Substitutions in a minibinder against carbon monoxide dehydrogenase

The starting design was a helical minibinder of 69 residues, modelled against a largely hydrophobic surface of carbon monoxide dehydrogenase from Alphaproteobacteria. Every structure here, like every gain, loss or neutral effect, was a computational estimate rather than a measurement.

Target sequence: MEFSGSSRLRADRAAVWEALNDPAVLQACIPGCERFEHTGEGLYAIEVGGRIGPIKALFTGSIRLVELDTARTYRLEGEGSGGVAGMAKGIADVQLDDMAGGTELAYAITAVTDGPIARFGAKMMTGTARRFTERFFDALAEHLGGKLEQASEG

Starting binder sequence: GPSPLAEAIASLVGSGNSFIGIILYEYMPEDPTEEMEKVLAEIAEAAKKGDKKKLEEAIDKLAELIEQQ

Backbone model:
Amino acid sequence: MEFSGSSRLRADRAAVWEALNDPAVLQACIPGCERFEHTGEGLYAIEVGGRIGPIKALFTGSIRLVELDTARTYRLEGEGSGGVAGMAKGIADVQLDDMAGGTELAYAITAVTDGPIARFGAKMMTGTARRFTERFFDALAEHLGGKLEQASEG
Amino acid sequence: GPSPLAEAIASLVGSGNSFIGIILYEYMPEDPTEEMEKVLAEIAEAAKKGDKKKLEEAIDKLAELIEQQ
Repeated sequence: MEFSGSSRLRADRAAVWEALNDPAVLQACIPGCERFEHTGEGLYAIEVGGRIGPIKALFTGSIRLVELDTARTYRLEGEGSGGVAGMAKGIADVQLDDMAGGTELAYAITAVTDGPIARFGAKMMTGTARRFTERFFDALAEHLGGKLEQASEG
Repeated sequence: GPSPLAEAIASLVGSGNSFIGIILYEYMPEDPTEEMEKVLAEIAEAAKKGDKKKLEEAIDKLAELIEQQ
């Protein structure tokens, strides 16, 4: 499963980078995040509340934040906790580039599923993961003062 | 009582398998067959007991049944 997207942010690259490395900001931007606890170097335990249809659910997991190139590239490695080990692992690669009036943030998501769950097809998993990812980056943009307006031609 | 799908999802959530629960909810057909419902009951039981091997086997069986539709 792979997907990507981008956003044009008003904040400069240093401010975007600072936000991406701030655990309080990350917790505030993750939809439904109830726990974001430091457990080791760059490692966090997370708990996210949500719903599966009418059923209230708690999603648990861990993430590792990795700075690949300071102020330019950043990796988030995630793993969902659960009974079927290794079923939900993901990598989010983020690239920041300067632009007129702010920063262009580009992201690429790669998720690896293993065992029986992989048979259920990547499209449904991609849709859910894409919506969650979009909400995260929208919240991050709002925290950083918003997105640049899309310029019309002219 | 609750449907076999709802019971399986609740058991998966209660046993720390919420990611599997959301996938089943989104992937299951509207009219599951009797065999699918039997396997959903197997999933619910395995999840409640913490039986990881039975849970994997039941999920694999359900996936096969769905692929045959």

The binder's second helix lay at the centre of the interface, with F19, I22 and Y25 against the target's strands and I23, L24 and Y27 against its helical region. On one flank, I9 and V13 of the first helix covered target I52, I55 and A57. On the other, the fourth helix met target V84, P116, R119 and F120. Below, residues belong to the binder unless marked as the target's.

The first candidate combined L24Y, Y27F and D60S, and its predicted binding was weaker. In the parent sequence, L24 and Y27 rested on target F120, Y27 also hydrogen-bonded to that residue's backbone, and D60 formed a salt bridge with target R119. Removing the hydroxyl and the charge may have cost both polar links, but the candidate could not be placed reliably, and no single substitution could be blamed.

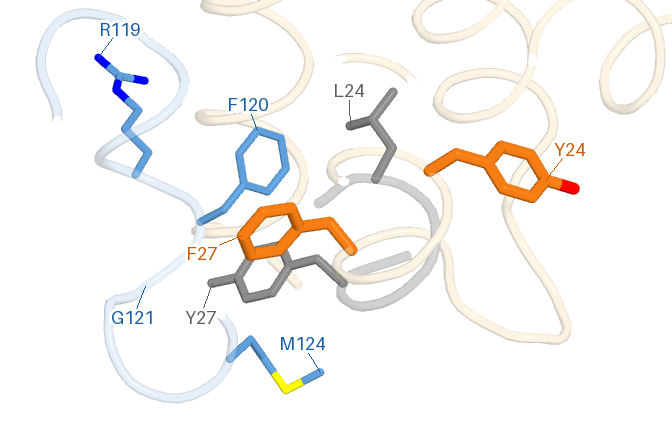
Y27F and L24Y, with the candidate laid onto the parent's pose, showing old side chains in gray, new ones in orange, and target R119, F120, G121 and M124 in blue. Only one of the repeated predictions is pictured each time, with dashes for its possible hydrogen bonds; only those that persist from model to model count as bonds in the text.

I22L, in the second helix, made predicted binding stronger. Leucine kept the contacts that isoleucine had made with target I52 and F59 and also reached target M125. The two side chains are equal in size but branch at different points, so the gain probably came from a better fit between the target's strands and helical region. This candidate became the parent sequence.

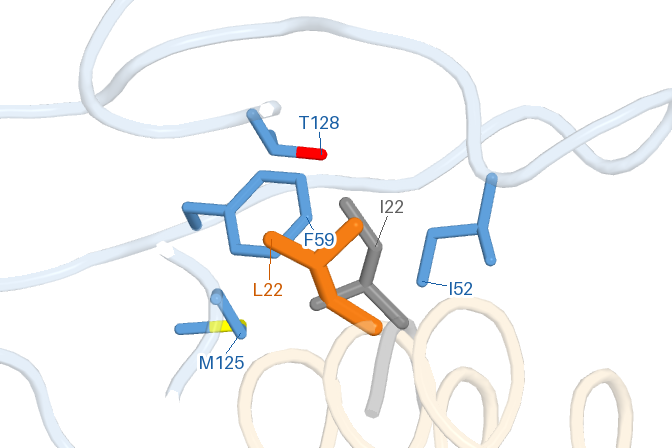
I22L among target I52, F59, M125 and T128.

With Y25R, predicted binding was much weaker. The tyrosine had lain against target I52 and G53, where a strand gives way to a loop, and the arginine version had no dependable pose. A flat ring plausibly covered this nonpolar patch better than a flexible, charged chain could. Y25 stayed.

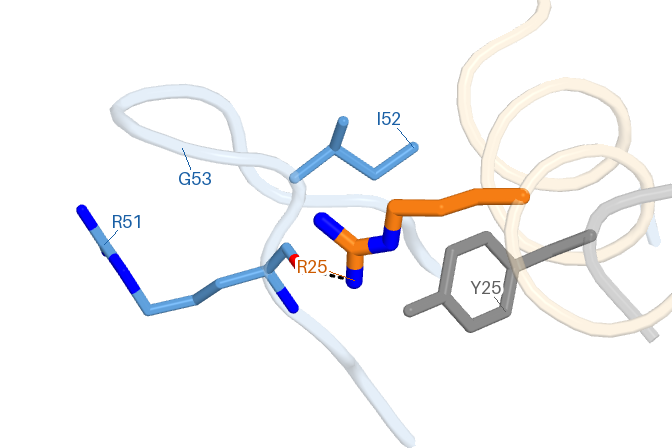
Y25R beside target R51, I52 and G53.

The next candidate carried F19L, G21A and Y25R, and was predicted to bind much more weakly. F19 had sat on target F59 and G80, while G21 only grazed target I52. No trustworthy arrangement emerged for the new side chains. Since Y25R had caused a large loss alone, the result said little about its two companions.

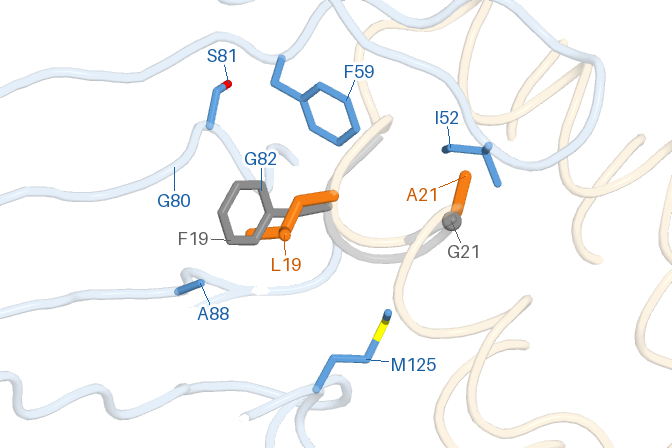
F19L and G21A with target I52, F59, G80, S81, G82, A88 and M125.

A10E, in the first helix, gave much weaker predicted binding. Alanine had brushed target I55, whereas glutamate found no lasting partner. Across the interface, K52 and L55 gained contacts with target P116, while A63 and E67 lost theirs with target R119. The new charge may have disturbed how the binder sat, although the small local change did not explain so large a loss.

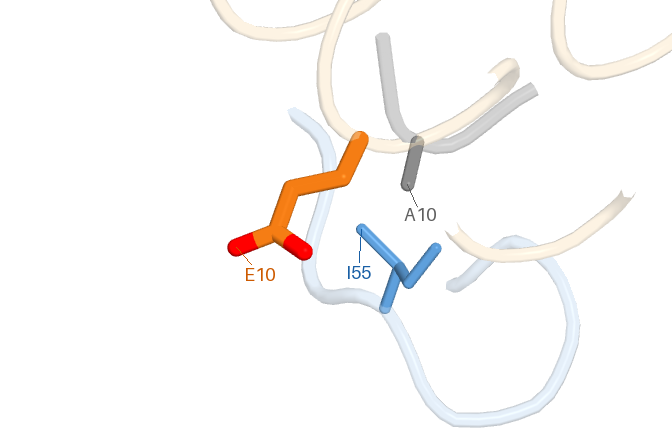
A10E next to target I55.

Predicted binding was essentially unchanged by N17D. In the loop before the second helix, asparagine had skimmed target G82, G83 and V84, and aspartate made a hydrogen bond to the backbone of target G83. Such a bond may only repay the cost of drawing a charged group away from water. The parent sequence kept N17.

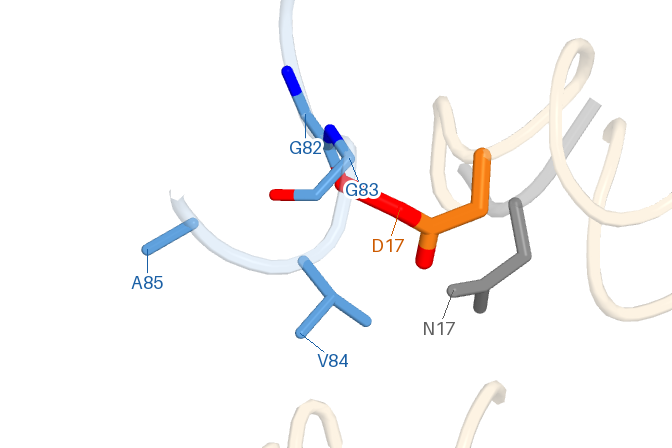
N17D near target G82, G83, V84 and A85.

Pairing F19L with Y27N led to weaker predicted binding. L19 lost target F59, though it touched target G80, A88 and I117 and made a backbone hydrogen bond with target S81. N27 gave up target F120, stayed on target M124, and hydrogen-bonded to target T128 and R131. The new polar links apparently did not make up for removing two aromatic rings, but the two effects could not be separated.

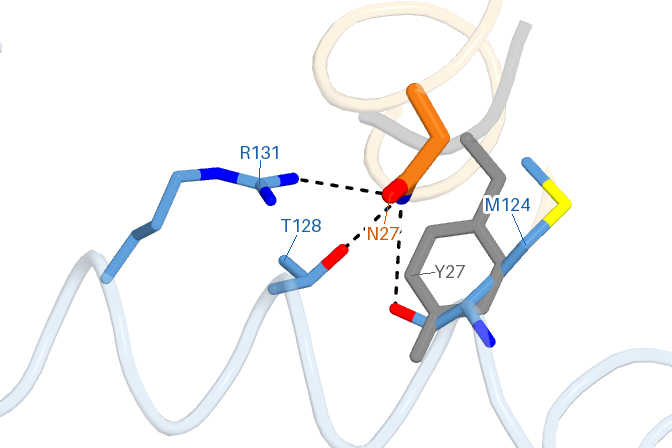
Y27N with target M124, T128 and R131, the old binder laid onto the new pose.

Y27E was then tried alone, and predicted binding came out weaker. Tyrosine had leaned on target F120 and M124 and hydrogen-bonded to the nearby backbone. Glutamate kept target M124, bonded to target T128 and formed a salt bridge with target R131, but left target F120. An exposed salt bridge is often worth little, and here it seemed a poor exchange for the tyrosine's contacts.

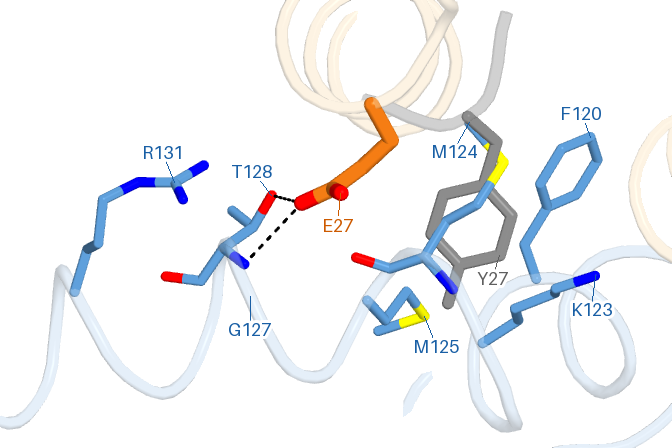
Y27E with target F120, K123, M124, M125, G127, T128 and R131.

For F19L together with Y25R, predicted binding was much weaker. The rings that had covered target F59 and G80 on one side and target I52 and G53 on the other were both gone, and the binder's position was uncertain. Every candidate containing Y25R had now behaved this way, which pointed to that substitution as a sufficient cause.

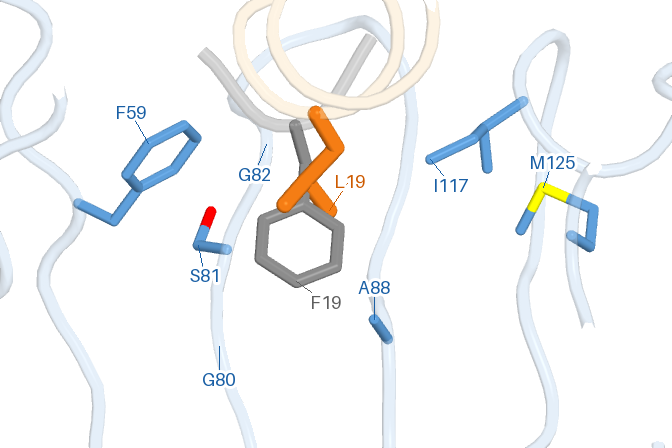
F19L with target F59, G80, S81, G82, A88, I117 and M125.

A candidate with A6I, A10E and K52E showed stronger predicted binding. Both alanines had made only glancing contact with target I55. Now I6 lay against target P54 and I55, E10 also rested on target I55, and E52 lightly met target V84, where lysine had held no steady contact. Because A10E alone had been very damaging, its effect evidently depended on its companions. Perhaps the larger I6 anchored the first helix, though the charge reversal at position 52 could also have contributed. All three substitutions entered the parent sequence.

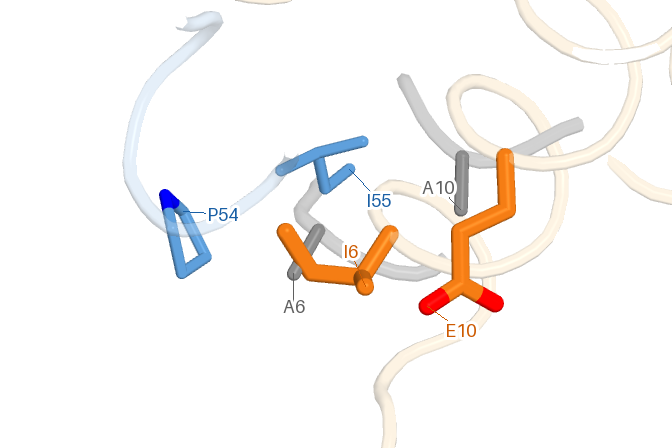
A6I and A10E beside target P54 and I55.

The combination of I9L, F19L and E56S weakened predicted binding. L9 kept target I52 but lost target I55, and L19 kept target G80 and A88 but lost target F59. The short S56 scarcely reached target P116, on which glutamate had rested, and I59 lost that proline too. Packing thus thinned along three helices, and any of these losses could have mattered.

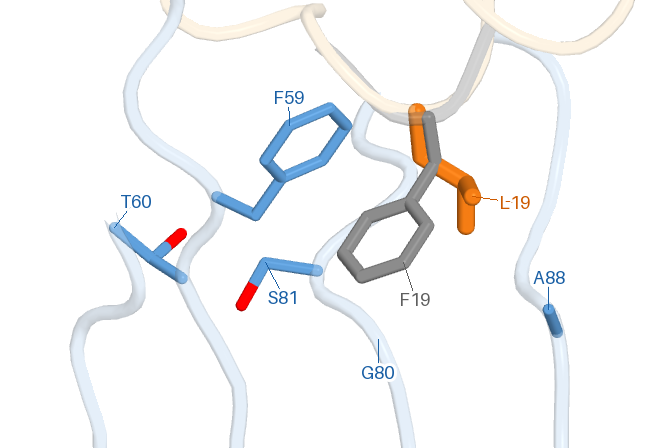
F19L with target F59, T60, G80, S81 and A88.

L24P, Y27K and E64S together left predicted binding much weaker. L24 and Y27 had both pressed on target F120, whereas E64 was only marginally in touch with target R119. The candidate had no reliable pose to inspect. Proline was a natural suspect, since it lacks the backbone hydrogen needed within a helix, but it was never tested alone.

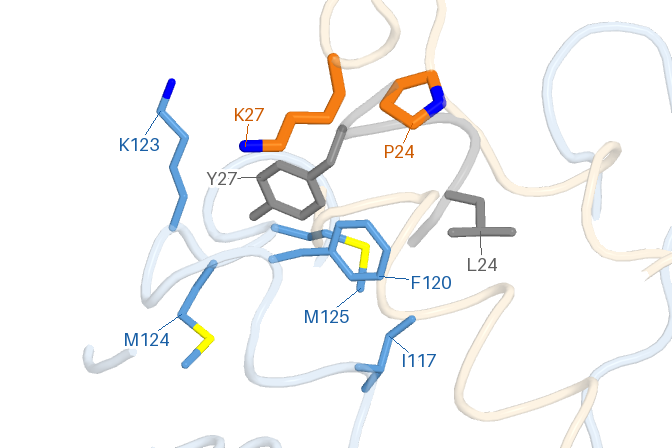
Y27K and L24P with target I117, F120, K123, M124 and M125, the candidate laid onto the parent's pose.

E64Q, in the fourth helix, left predicted binding about the same. Glutamate and glutamine each just brushed target R119, suggesting that a charge at this peripheral position mattered little. New contacts elsewhere, including L55 with target V84, brought no clear benefit, and the substitution was not kept.

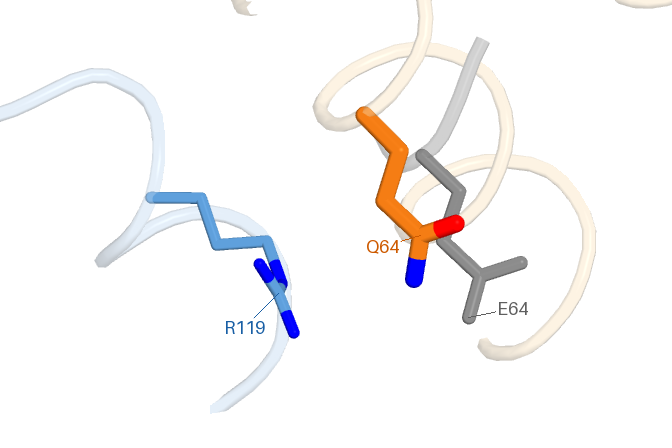
E64Q near target R119.

Predicted binding became weaker with S18G. Near the start of the second helix, serine had hydrogen-bonded to the backbone of target L58 and nestled against target F59. Glycine retained only faint contact with target I52 and F59. The loss probably reflected the missing bond to the strand, perhaps compounded by glycine's tendency to loosen a helix.

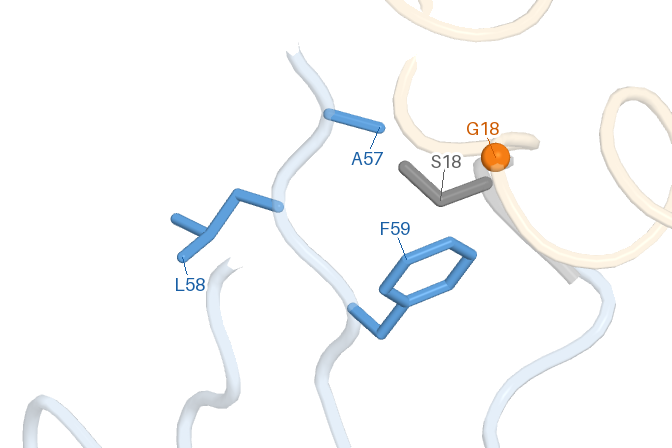
S18G alongside target A57, L58 and F59.

V13A produced weaker predicted binding. From the first helix, valine had reached across to target A57, while alanine hardly met target I55 or A57. Because the target's own side chain is so small at A57, the binder likely had to supply the bulk that closed the gap.

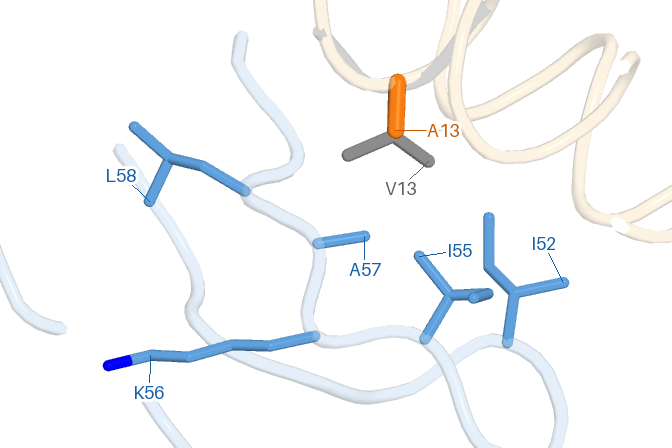
V13A with target I52, I55, K56, A57 and L58.

When I9F and N17W were introduced together, predicted binding was much weaker. F9 held target I52 but lost target I55. W17, replacing an asparagine with no stable contact in this parent, spread over target V84, A85, P116 and F120. The binder shifted, separating V13 from target A57 and I23 from target I117, and breaking the bond from S18 to target L58. The added bulk seemed to win new contacts at the expense of more useful ones.

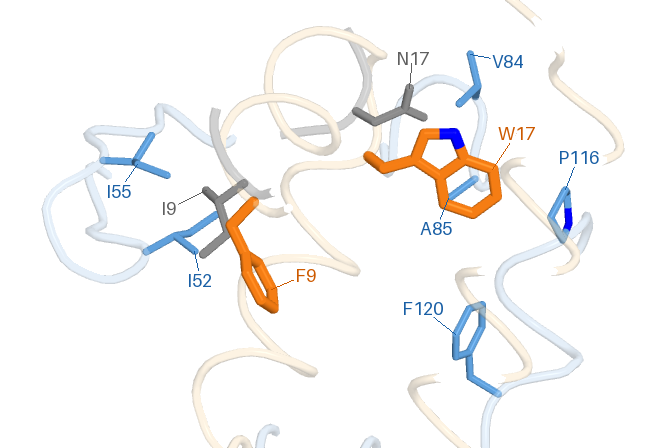
N17W and I9F with target I52, I55, V84, A85, P116 and F120, the old binder laid onto the new pose.

Y27N paired with A63V made predicted binding stronger. N27 left target F120 for target M124, touching it and hydrogen-bonding to its backbone. V63 lay on target F120 and M124, where alanine had met target R119 and F120. I20 also gained target F120, although I66 lost it. Valine may have filled hydrophobic space vacated by the tyrosine, but neither substitution was isolated, and Y27N had earlier been part of a loss alongside F19L. Both were carried into the parent sequence.

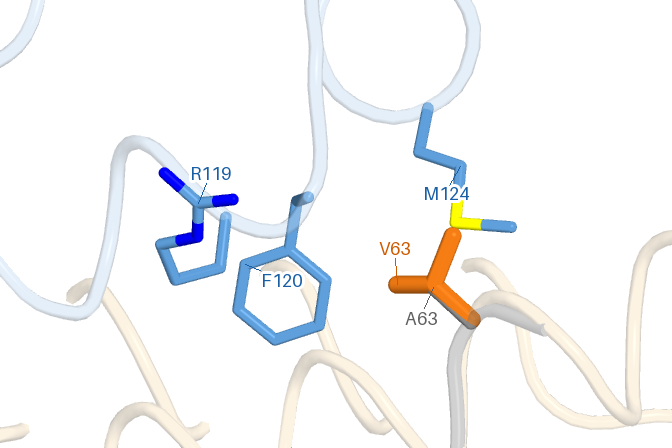
A63V with target R119, F120 and M124, the old binder laid onto the new pose.

The candidate bearing I20G and L24F had much weaker predicted binding. I20 had been wedged against target I117 and F120, and glycine kept only a trace of contact with the former. F24 reached both, where leucine had met only target F120, yet N27 lost its bond to target M124. The larger ring apparently could not offset a cavity and a more flexible helix, or was itself a poor fit.

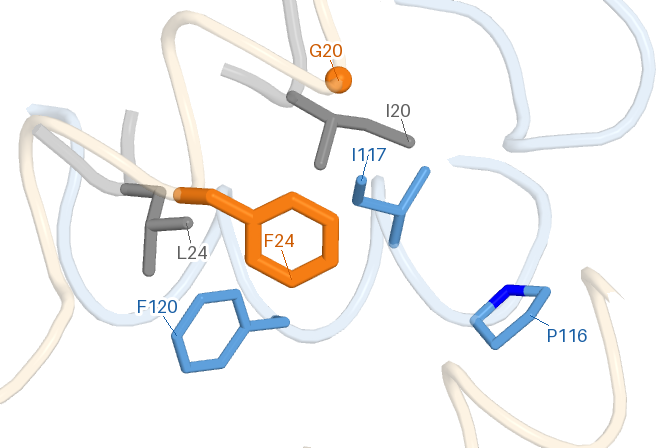
I20G and L24F with target P116, I117 and F120.

With I20L and E56D, predicted binding was weaker. L20 stayed on target F120 but exchanged target I117 for A85. The shorter D56 kept target P116 and formed a salt bridge with target R119, while losing target G115. Reduced packing may have outweighed the charge pairing, though the responsible substitution remained unclear. Neither was kept.

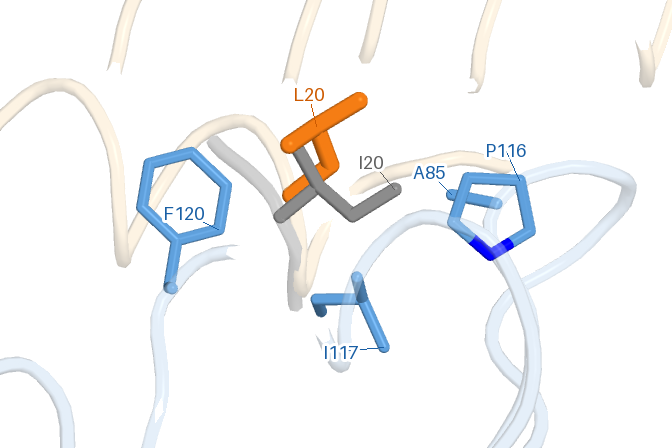
I20L with target A85, P116, I117 and F120.

The best design overall was therefore the parent sequence carrying A6I, A10E, I22L, Y27N, K52E and A63V. Its predicted binding was much stronger than that of the starting design, and its interface was modelled with confidence.

Final binder sequence: GPSPLIEAIESLVGSGNSFIGLILYENMPEDPTEEMEKVLAEIAEAAKKGDEKKLEEAIDKLVELIEQQ

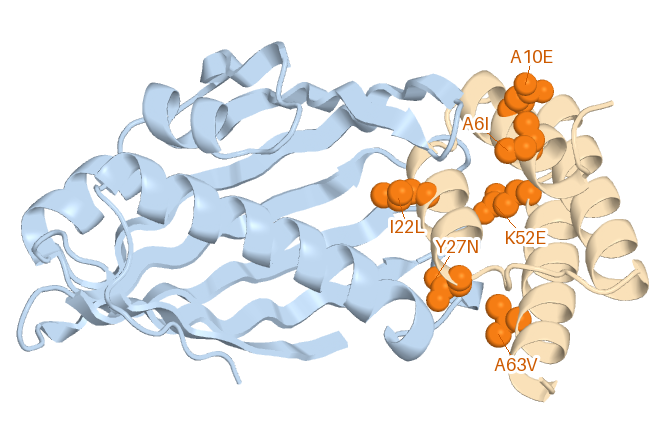
The whole final complex, with the target in pale blue, the binder in pale orange, and side chains that differ from the start as orange spheres.

Taken together, the predictions favored a closely fitted hydrophobic face on the second helix. That meant an aromatic F19 on target F59, Y25 on target I52 and G53, leucine at position 22 against target I52 and F59, and I20, I23 and L24 gathered around target F120. Small polar residues suited places where the target's backbone was within reach: S18 at target L58 and, when accompanied by V63, N27 at target M124.

On the flanks, the predictions favored branched hydrophobic residues, with I6, I9 and V13 along target I52 to A57, and I59 and V63 around target F120. The acidic E26 and D60 paired with target R131 and R119, while E10 and E52 were favored only as a set with I6. The changes to avoid were arginine at position 25, glutamate alone at position 10 or 27, and trimming V13 or S18. On the less direct evidence of combined substitutions, the predictions also disfavored leucine at position 19, glycine or proline in place of the central helix's hydrophobic residues, and bulky rings at positions 9 and 17.